# Fitting a minibinder to a sheet surface of Rhodoluna 3-hydroxyacyl-CoA dehydrogenase

This site on 3-hydroxyacyl-CoA dehydrogenase from Rhodoluna poses a problem of mixed chemistry. Its β-strands display greasy side chains among hydroxyls and charges, so a binder has to cover nonpolar surface without stranding polar groups away from water.

Target sequence: MGKSGGIMSSKEENKESDNQARQQKPKKQRIKNLVQAEDYFGPQYNKTSELPNPEASLQLLATGVVEVIAGTRQIDQLARLLSDEVYQRLSRRAIEARQLRDATGQKTRYQNFSIRNMMNTSPRDGVIESVVLLNAQRRTRAVTIRLEGINNRWRATAVSVL

Starting minibinder, 77 residues: GTMEMDYELEFDEDTKTWNATLEVLFTDEDGTTVFREDKTFSDEKDLNKFILKIVRIDGLPGAENLTLEEFKAYYNQ

All structures and binding outcomes here are computational predictions, and none has been measured. Each mutant is built on, and compared with, the best design so far, called the baseline.

## 1. Tyr7 to Phe

Tyr7 lies on the binder's first strand, and its contacts are unknown because the starting design cannot be placed reliably on the target. The mutant is a far better predicted binder and becomes the baseline. Phe7 rests against target Leu162, where a ring without a hydroxyl is probably easier to bury.

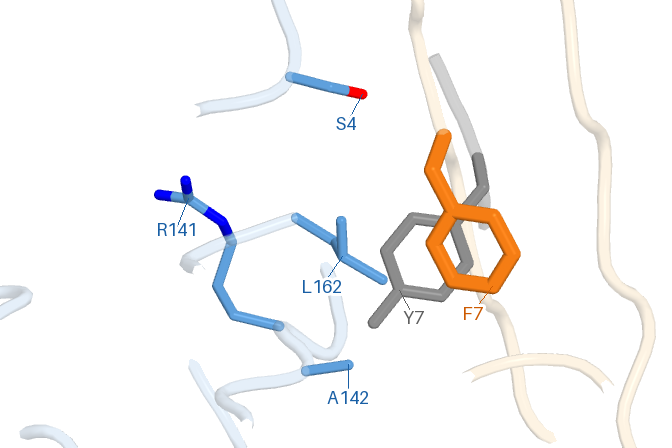
Tyr7 to Phe, with the old side chain gray, the new one orange, and target residues including Arg141, Ala142 and Leu162 blue. Each close-up shows one of several predicted models, with close polar atoms joined by dashes; a bond that most other predictions lack is treated as absent in the text.

## 2. Leu25 to Thr

Leu25, on the binder's second strand, makes no lasting contact with the target. Predicted affinity is essentially unchanged, and leucine stays. Threonine finds no partner either, which may be why the added polarity matters little.

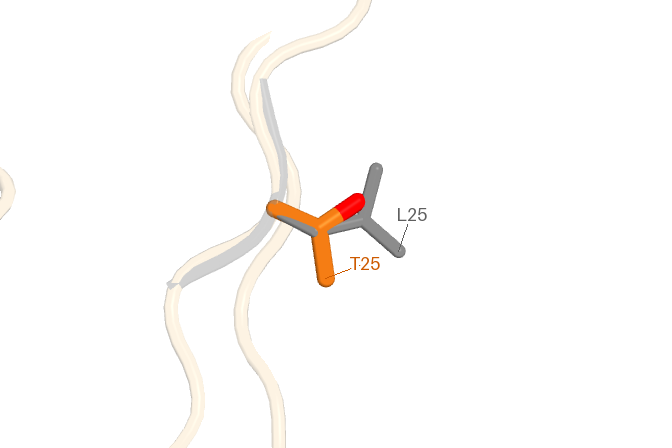
Leu25 to Thr, with the old binder overlaid on the new pose and no target residue near enough to draw.

## 3. Asp58 to Ser

Asp58 sits on the binder's helix without a consistent target partner. Computed binding goes down, so aspartate is retained. Serine also lacks a partner, and the contacts do not explain the loss.

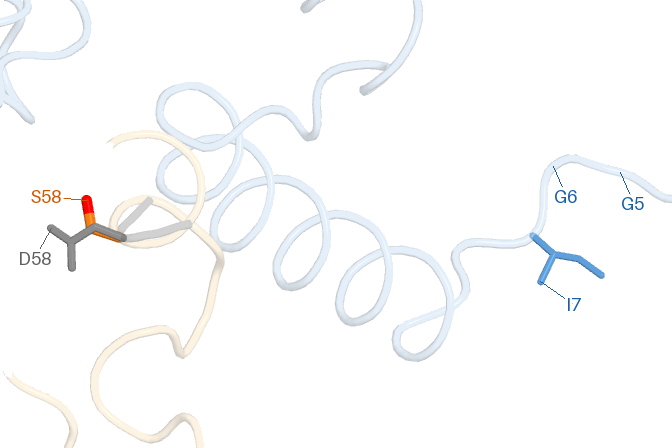
Asp58 to Ser, near target Gly5, Gly6 and Ile7.

## 4. Phe7 to Arg

This replacement exchanges the binder's ring on target Leu162 for a flexible, charged chain. It is expected to reduce affinity sharply and is dropped.

Arg7 still touches Leu162 and hydrogen-bonds to target Ser160, but the pose moves. Binder Glu44 gains a salt bridge to target Arg116, while binder Val55 leaves target Ser160 and Leu162. The new polar contacts apparently cannot make up for the lost nonpolar fit.

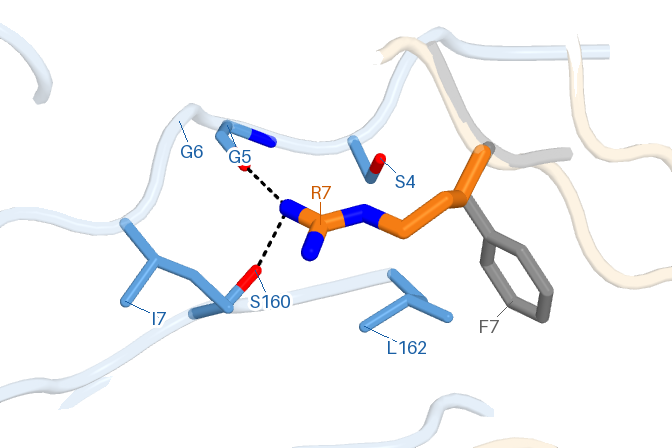
Phe7 to Arg near target Ser160 and Leu162, with the old binder overlaid on the new pose.

## 5. Asn48 to Ala

Asn48, on the binder's helix, lies against target Met119 and Val131. Predicted affinity increases, and Ala48 joins Phe7 in the baseline.

Alanine keeps both partners, although binder Lys45 loses target Met119 and binder Val55 loses target Thr144. A methyl group probably suits this greasy patch better than an amide that must shed water, and alanine also favors a helix.

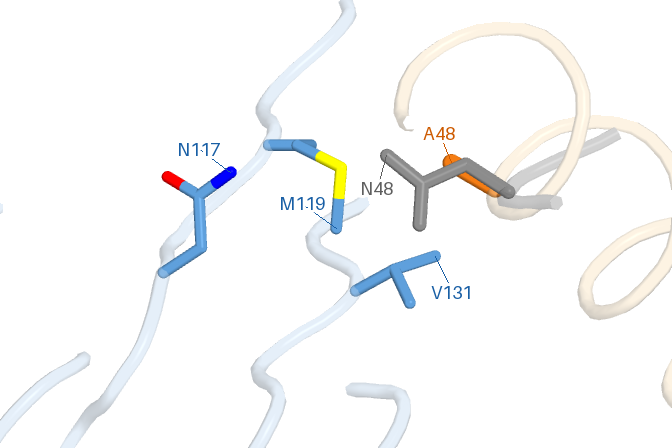
Asn48 to Ala, with target Asn117, Met119 and Val131.

## 6. Leu25 to Thr

The same second-strand replacement now comes alongside Ala48, with binder Leu25 still off the interface. The prediction again comes out level, and the baseline stands. Thr25 remains out of steady contact with the target.

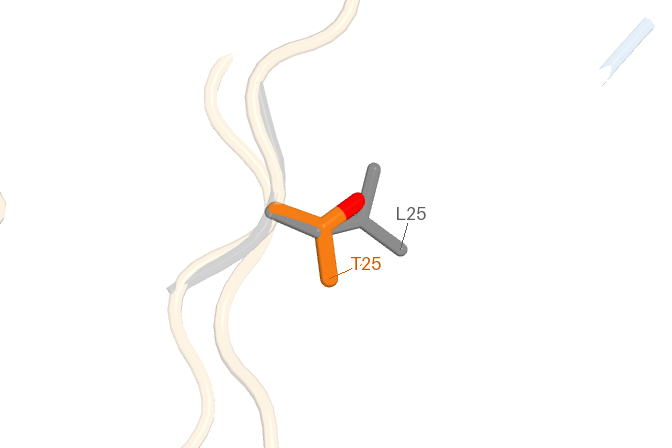
Leu25 to Thr, with the old binder superposed on the new pose and no target residue within drawing range.

## 7. Ile51 to Ala and Leu52 to Phe

Both of these binder helix residues touch target Val131, and Leu52 also meets target Thr144. The mutant comes out far behind in the prediction and is set aside.

Ala51 only grazes the target, while Phe52 spreads over target Glu129, Ser130, Val131 and Thr144. Among other changes, binder Ile54 loses target Leu162. A hollow at 51, excess bulk at 52, or both could be responsible.

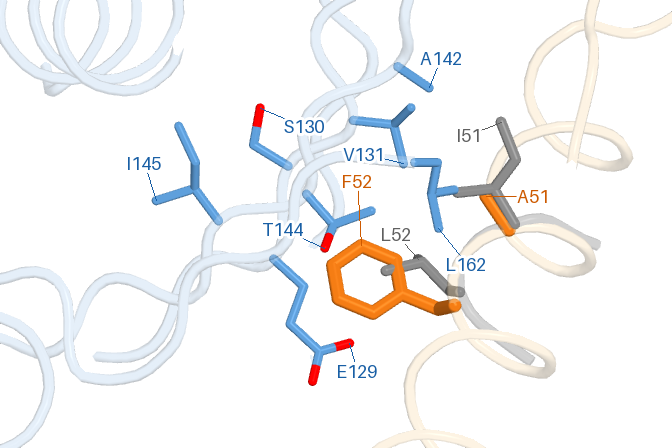
Ile51 to Ala and Leu52 to Phe, with target residues including Glu129, Val131 and Thr144.

## 8. Gly59 to Thr

Gly59, on the binder's helix, has no regular contact with the target. Computed binding holds about steady, so glycine stays. Threonine just brushes target Ser160, probably too lightly to matter.

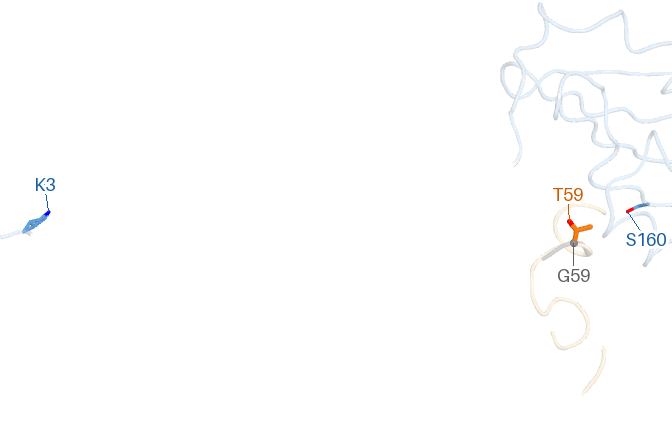
Gly59 to Thr, with target Lys3 and Ser160.

## 9. Ile51 to Trp

Binder Ile51, which rests on target Val131, gives way to a bulky indole. This is a far poorer predicted binder, and isoleucine is kept. The mutant has no reliable placement on the target, so its contacts cannot be read. Tryptophan may simply be too large to fit between helix and sheet.

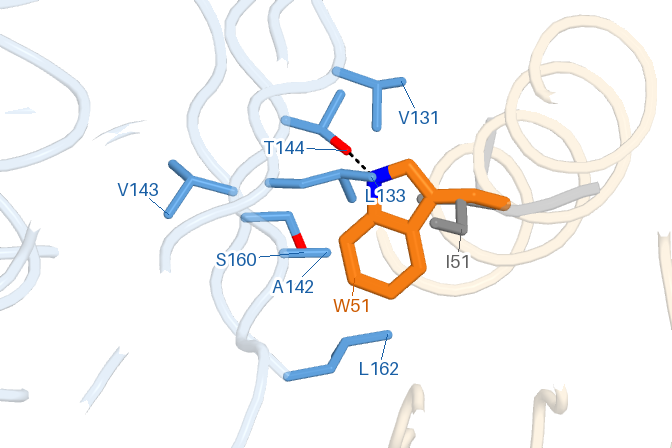
Ile51 to Trp, with target residues including Val131, Leu133, Ala142 and Thr144.

## 10. Gly59 to Tyr

An aromatic side chain replaces binder Gly59, which has no steady partner. Predicted affinity barely moves, and the baseline is unchanged. Tyr59 does reach target Arg89 and Ala158, but contact at this edge seems to bring little net benefit.

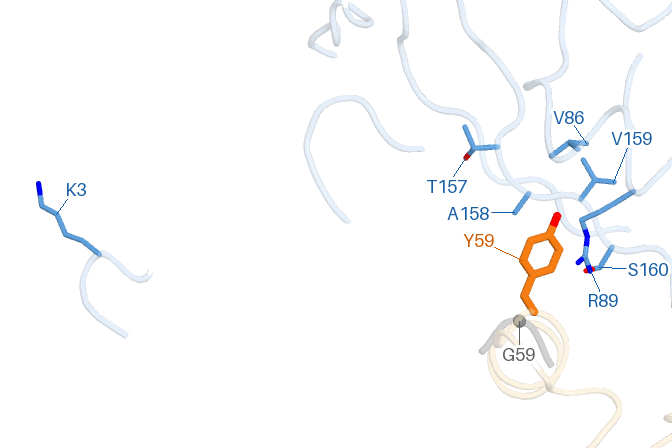
Gly59 to Tyr, with target residues including Arg89 and Ala158.

## 11. Phe11 to Glu and Ile54 to Leu

Phe11, on the binder's first strand, leans on target Arg116, and Ile54, on its helix, touches target Leu162. Computed binding goes down steeply, and neither replacement is kept.

Glu11 forms a salt bridge with Arg116, but Leu54 loses its hold on the target. The pose changes, and binder Trp18 comes away from target Arg116, Leu133 and Thr140. The lost packing probably outweighs the ion pair, though neither replacement can be blamed alone.

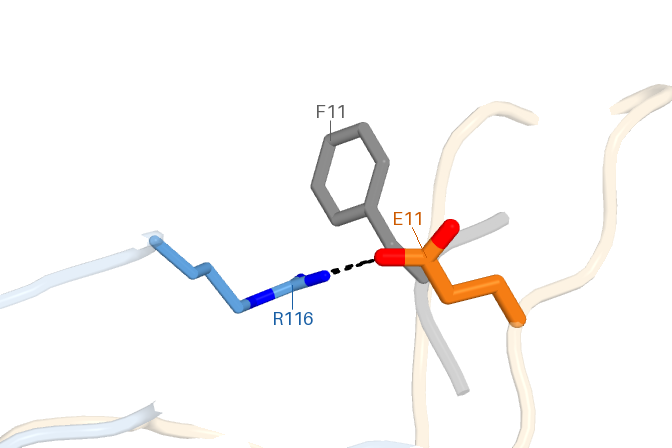
Phe11 to Glu, with target Arg116.

## 12. Phe7 to Ile and Gly59 to Glu

In the baseline, binder Phe7 covers target Leu162, while binder Gly59 is unengaged. Predicted affinity decreases, and the pair is dropped.

Ile7 only skims target Arg139 and Leu162, and binder Ile54 loses that leucine. Glu59 gains a salt bridge to target Arg146. Thinner coverage of Leu162 is a plausible cause, but a cost from the glutamate cannot be excluded.

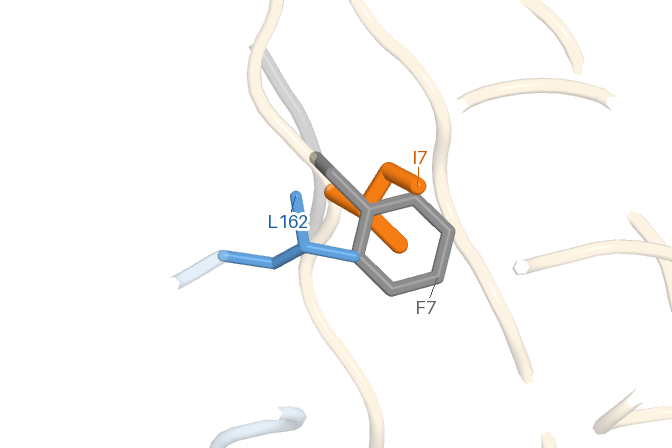
Phe7 to Ile, with target Leu162.

## 13. Phe11 to Tyr

This replacement adds a hydroxyl to the binder ring lying against target Arg116. The mutant roughly ties in the prediction, so Phe11 remains. Tyrosine makes the same contact, suggesting that the hydroxyl is tolerated but adds little.

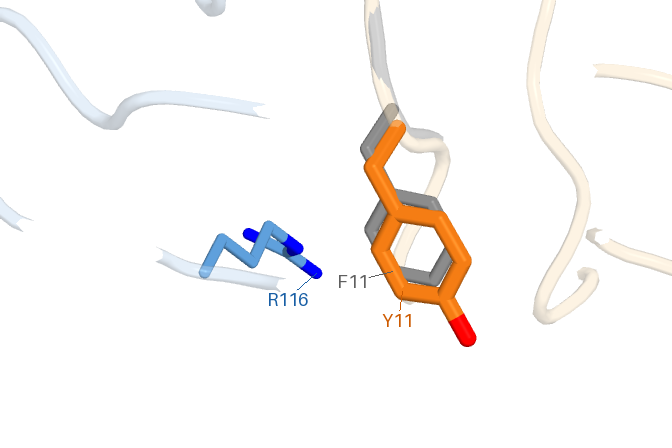
Phe11 to Tyr, with target Arg116.

## 14. Lys16 to Glu

The charge is reversed at Lys16, on the binder's second strand, which has no persistent target contact. Expected affinity is about the same, and lysine stays. Glu16 is equally unengaged, which probably explains the indifference.

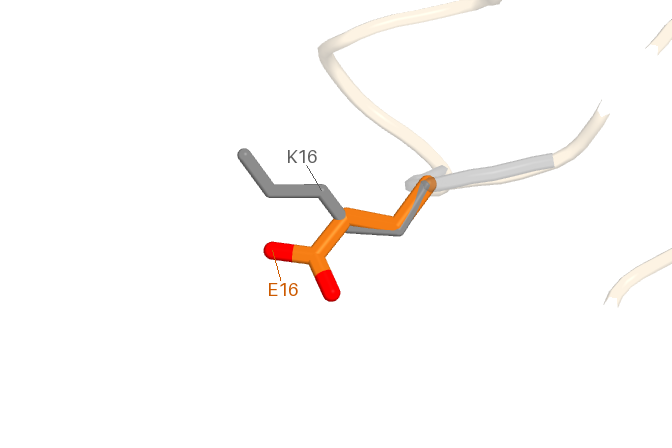
Lys16 to Glu, with the old binder overlaid on the new pose and no target residue close enough to show.

## 15. Val55 to Gly and Gly59 to Thr

On the binder's helix, Val55 contacts target Ser160 and Leu162, while Gly59, a turn away, has no steady partner. The pair is expected to enhance affinity and enters the baseline.

Gly55 makes only glancing contact, but the binder resettles with Thr59 against target Ala158, Val159 and Ser160. Backbone hydrogen bonds link binder Phe7 to target Arg139 and binder Asp58 to target Arg89, and binder Ile51 reaches target Ala142. Binder Phe11, meanwhile, eases off target Arg116.

Thr59 alone is neutral in mutant 8, so the gain needs Gly55, either by itself or with the threonine. Removing the valine may let the helix sit closer to the sheet.

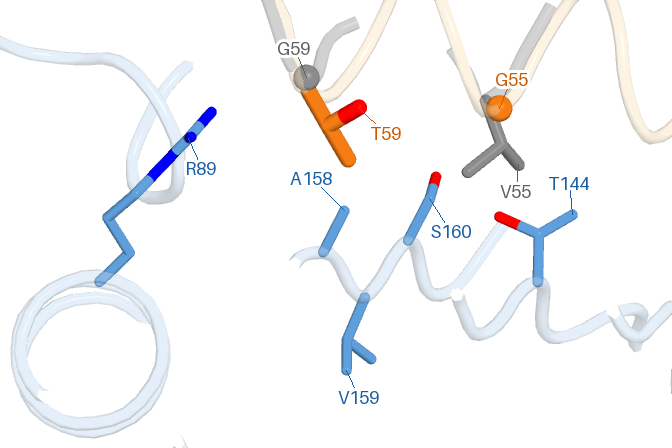
Val55 to Gly and Gly59 to Thr near target Arg89, Thr144, Ala158, Val159 and Ser160, with the old binder overlaid on the new pose.

## 16. Phe11 to Arg

Binder Phe11 now only brushes target Arg116. Computed binding is little changed, and phenylalanine is retained. Arg11 puts a like charge near Arg116, but binder Glu13 gains a salt bridge to that same target residue, perhaps offsetting the repulsion.

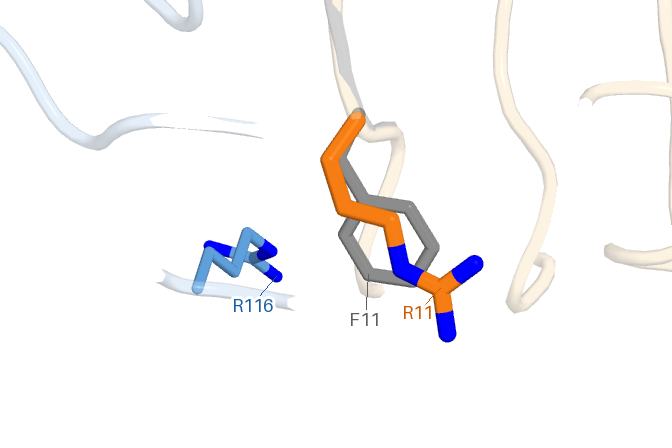
Phe11 to Arg, with target Arg116.

## The best design and what the target wants

Mutant 15 ranks highest, carrying Tyr7 to Phe, Asn48 to Ala, Val55 to Gly and Gly59 to Thr. It is a far better predicted binder than the start, with a confidently modelled interface.

Final sequence: GTMEMDFELEFDEDTKTWNATLEVLFTDEDGTTVFREDKTFSDEKDLAKFILKIGRIDTLPGAENLTLEEFKAYYNQ

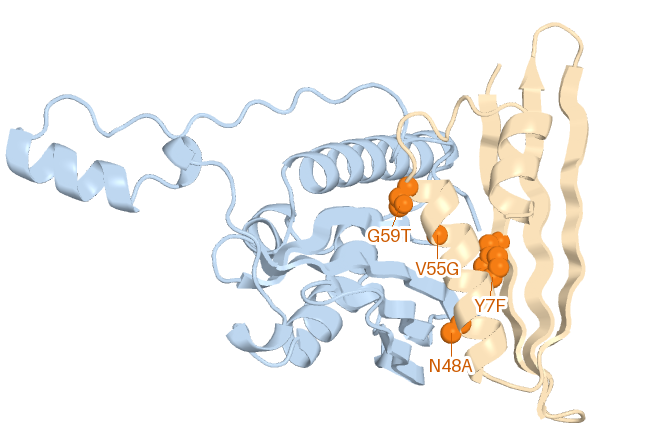
The final complex, with the target pale blue, the binder pale orange and side chains that differ from the start as orange spheres.

The predictions favor a helix with closely sized nonpolar side chains over target Val131. Binder Ala48, Ile51 and Leu52 all meet it, and extend to target Met119, Ala142 and Thr144, respectively. Binder Phe7 and Ile54 cover target Leu162, and the large ring of binder Trp18 lies on target Arg116, Leu133 and Thr140. Glycine at binder position 55 is favored in combination with threonine at 59.

Polar contacts surround this core: binder Glu44 with target Asn117, binder Arg56 with target Glu129, and binder Asp58 with target Arg89 and Ser160. The roles of binder Trp18, Glu44 and Arg56 rest on modelled contacts alone, since none is replaced.

In the binder, the predictions disfavor tyrosine or arginine at 7, asparagine at 48, tryptophan at 51 and serine at 58, while positions 11, 16 and 25 tolerate the single replacements tried. They also argue against giving up packing around target Leu162 in exchange for a new salt bridge.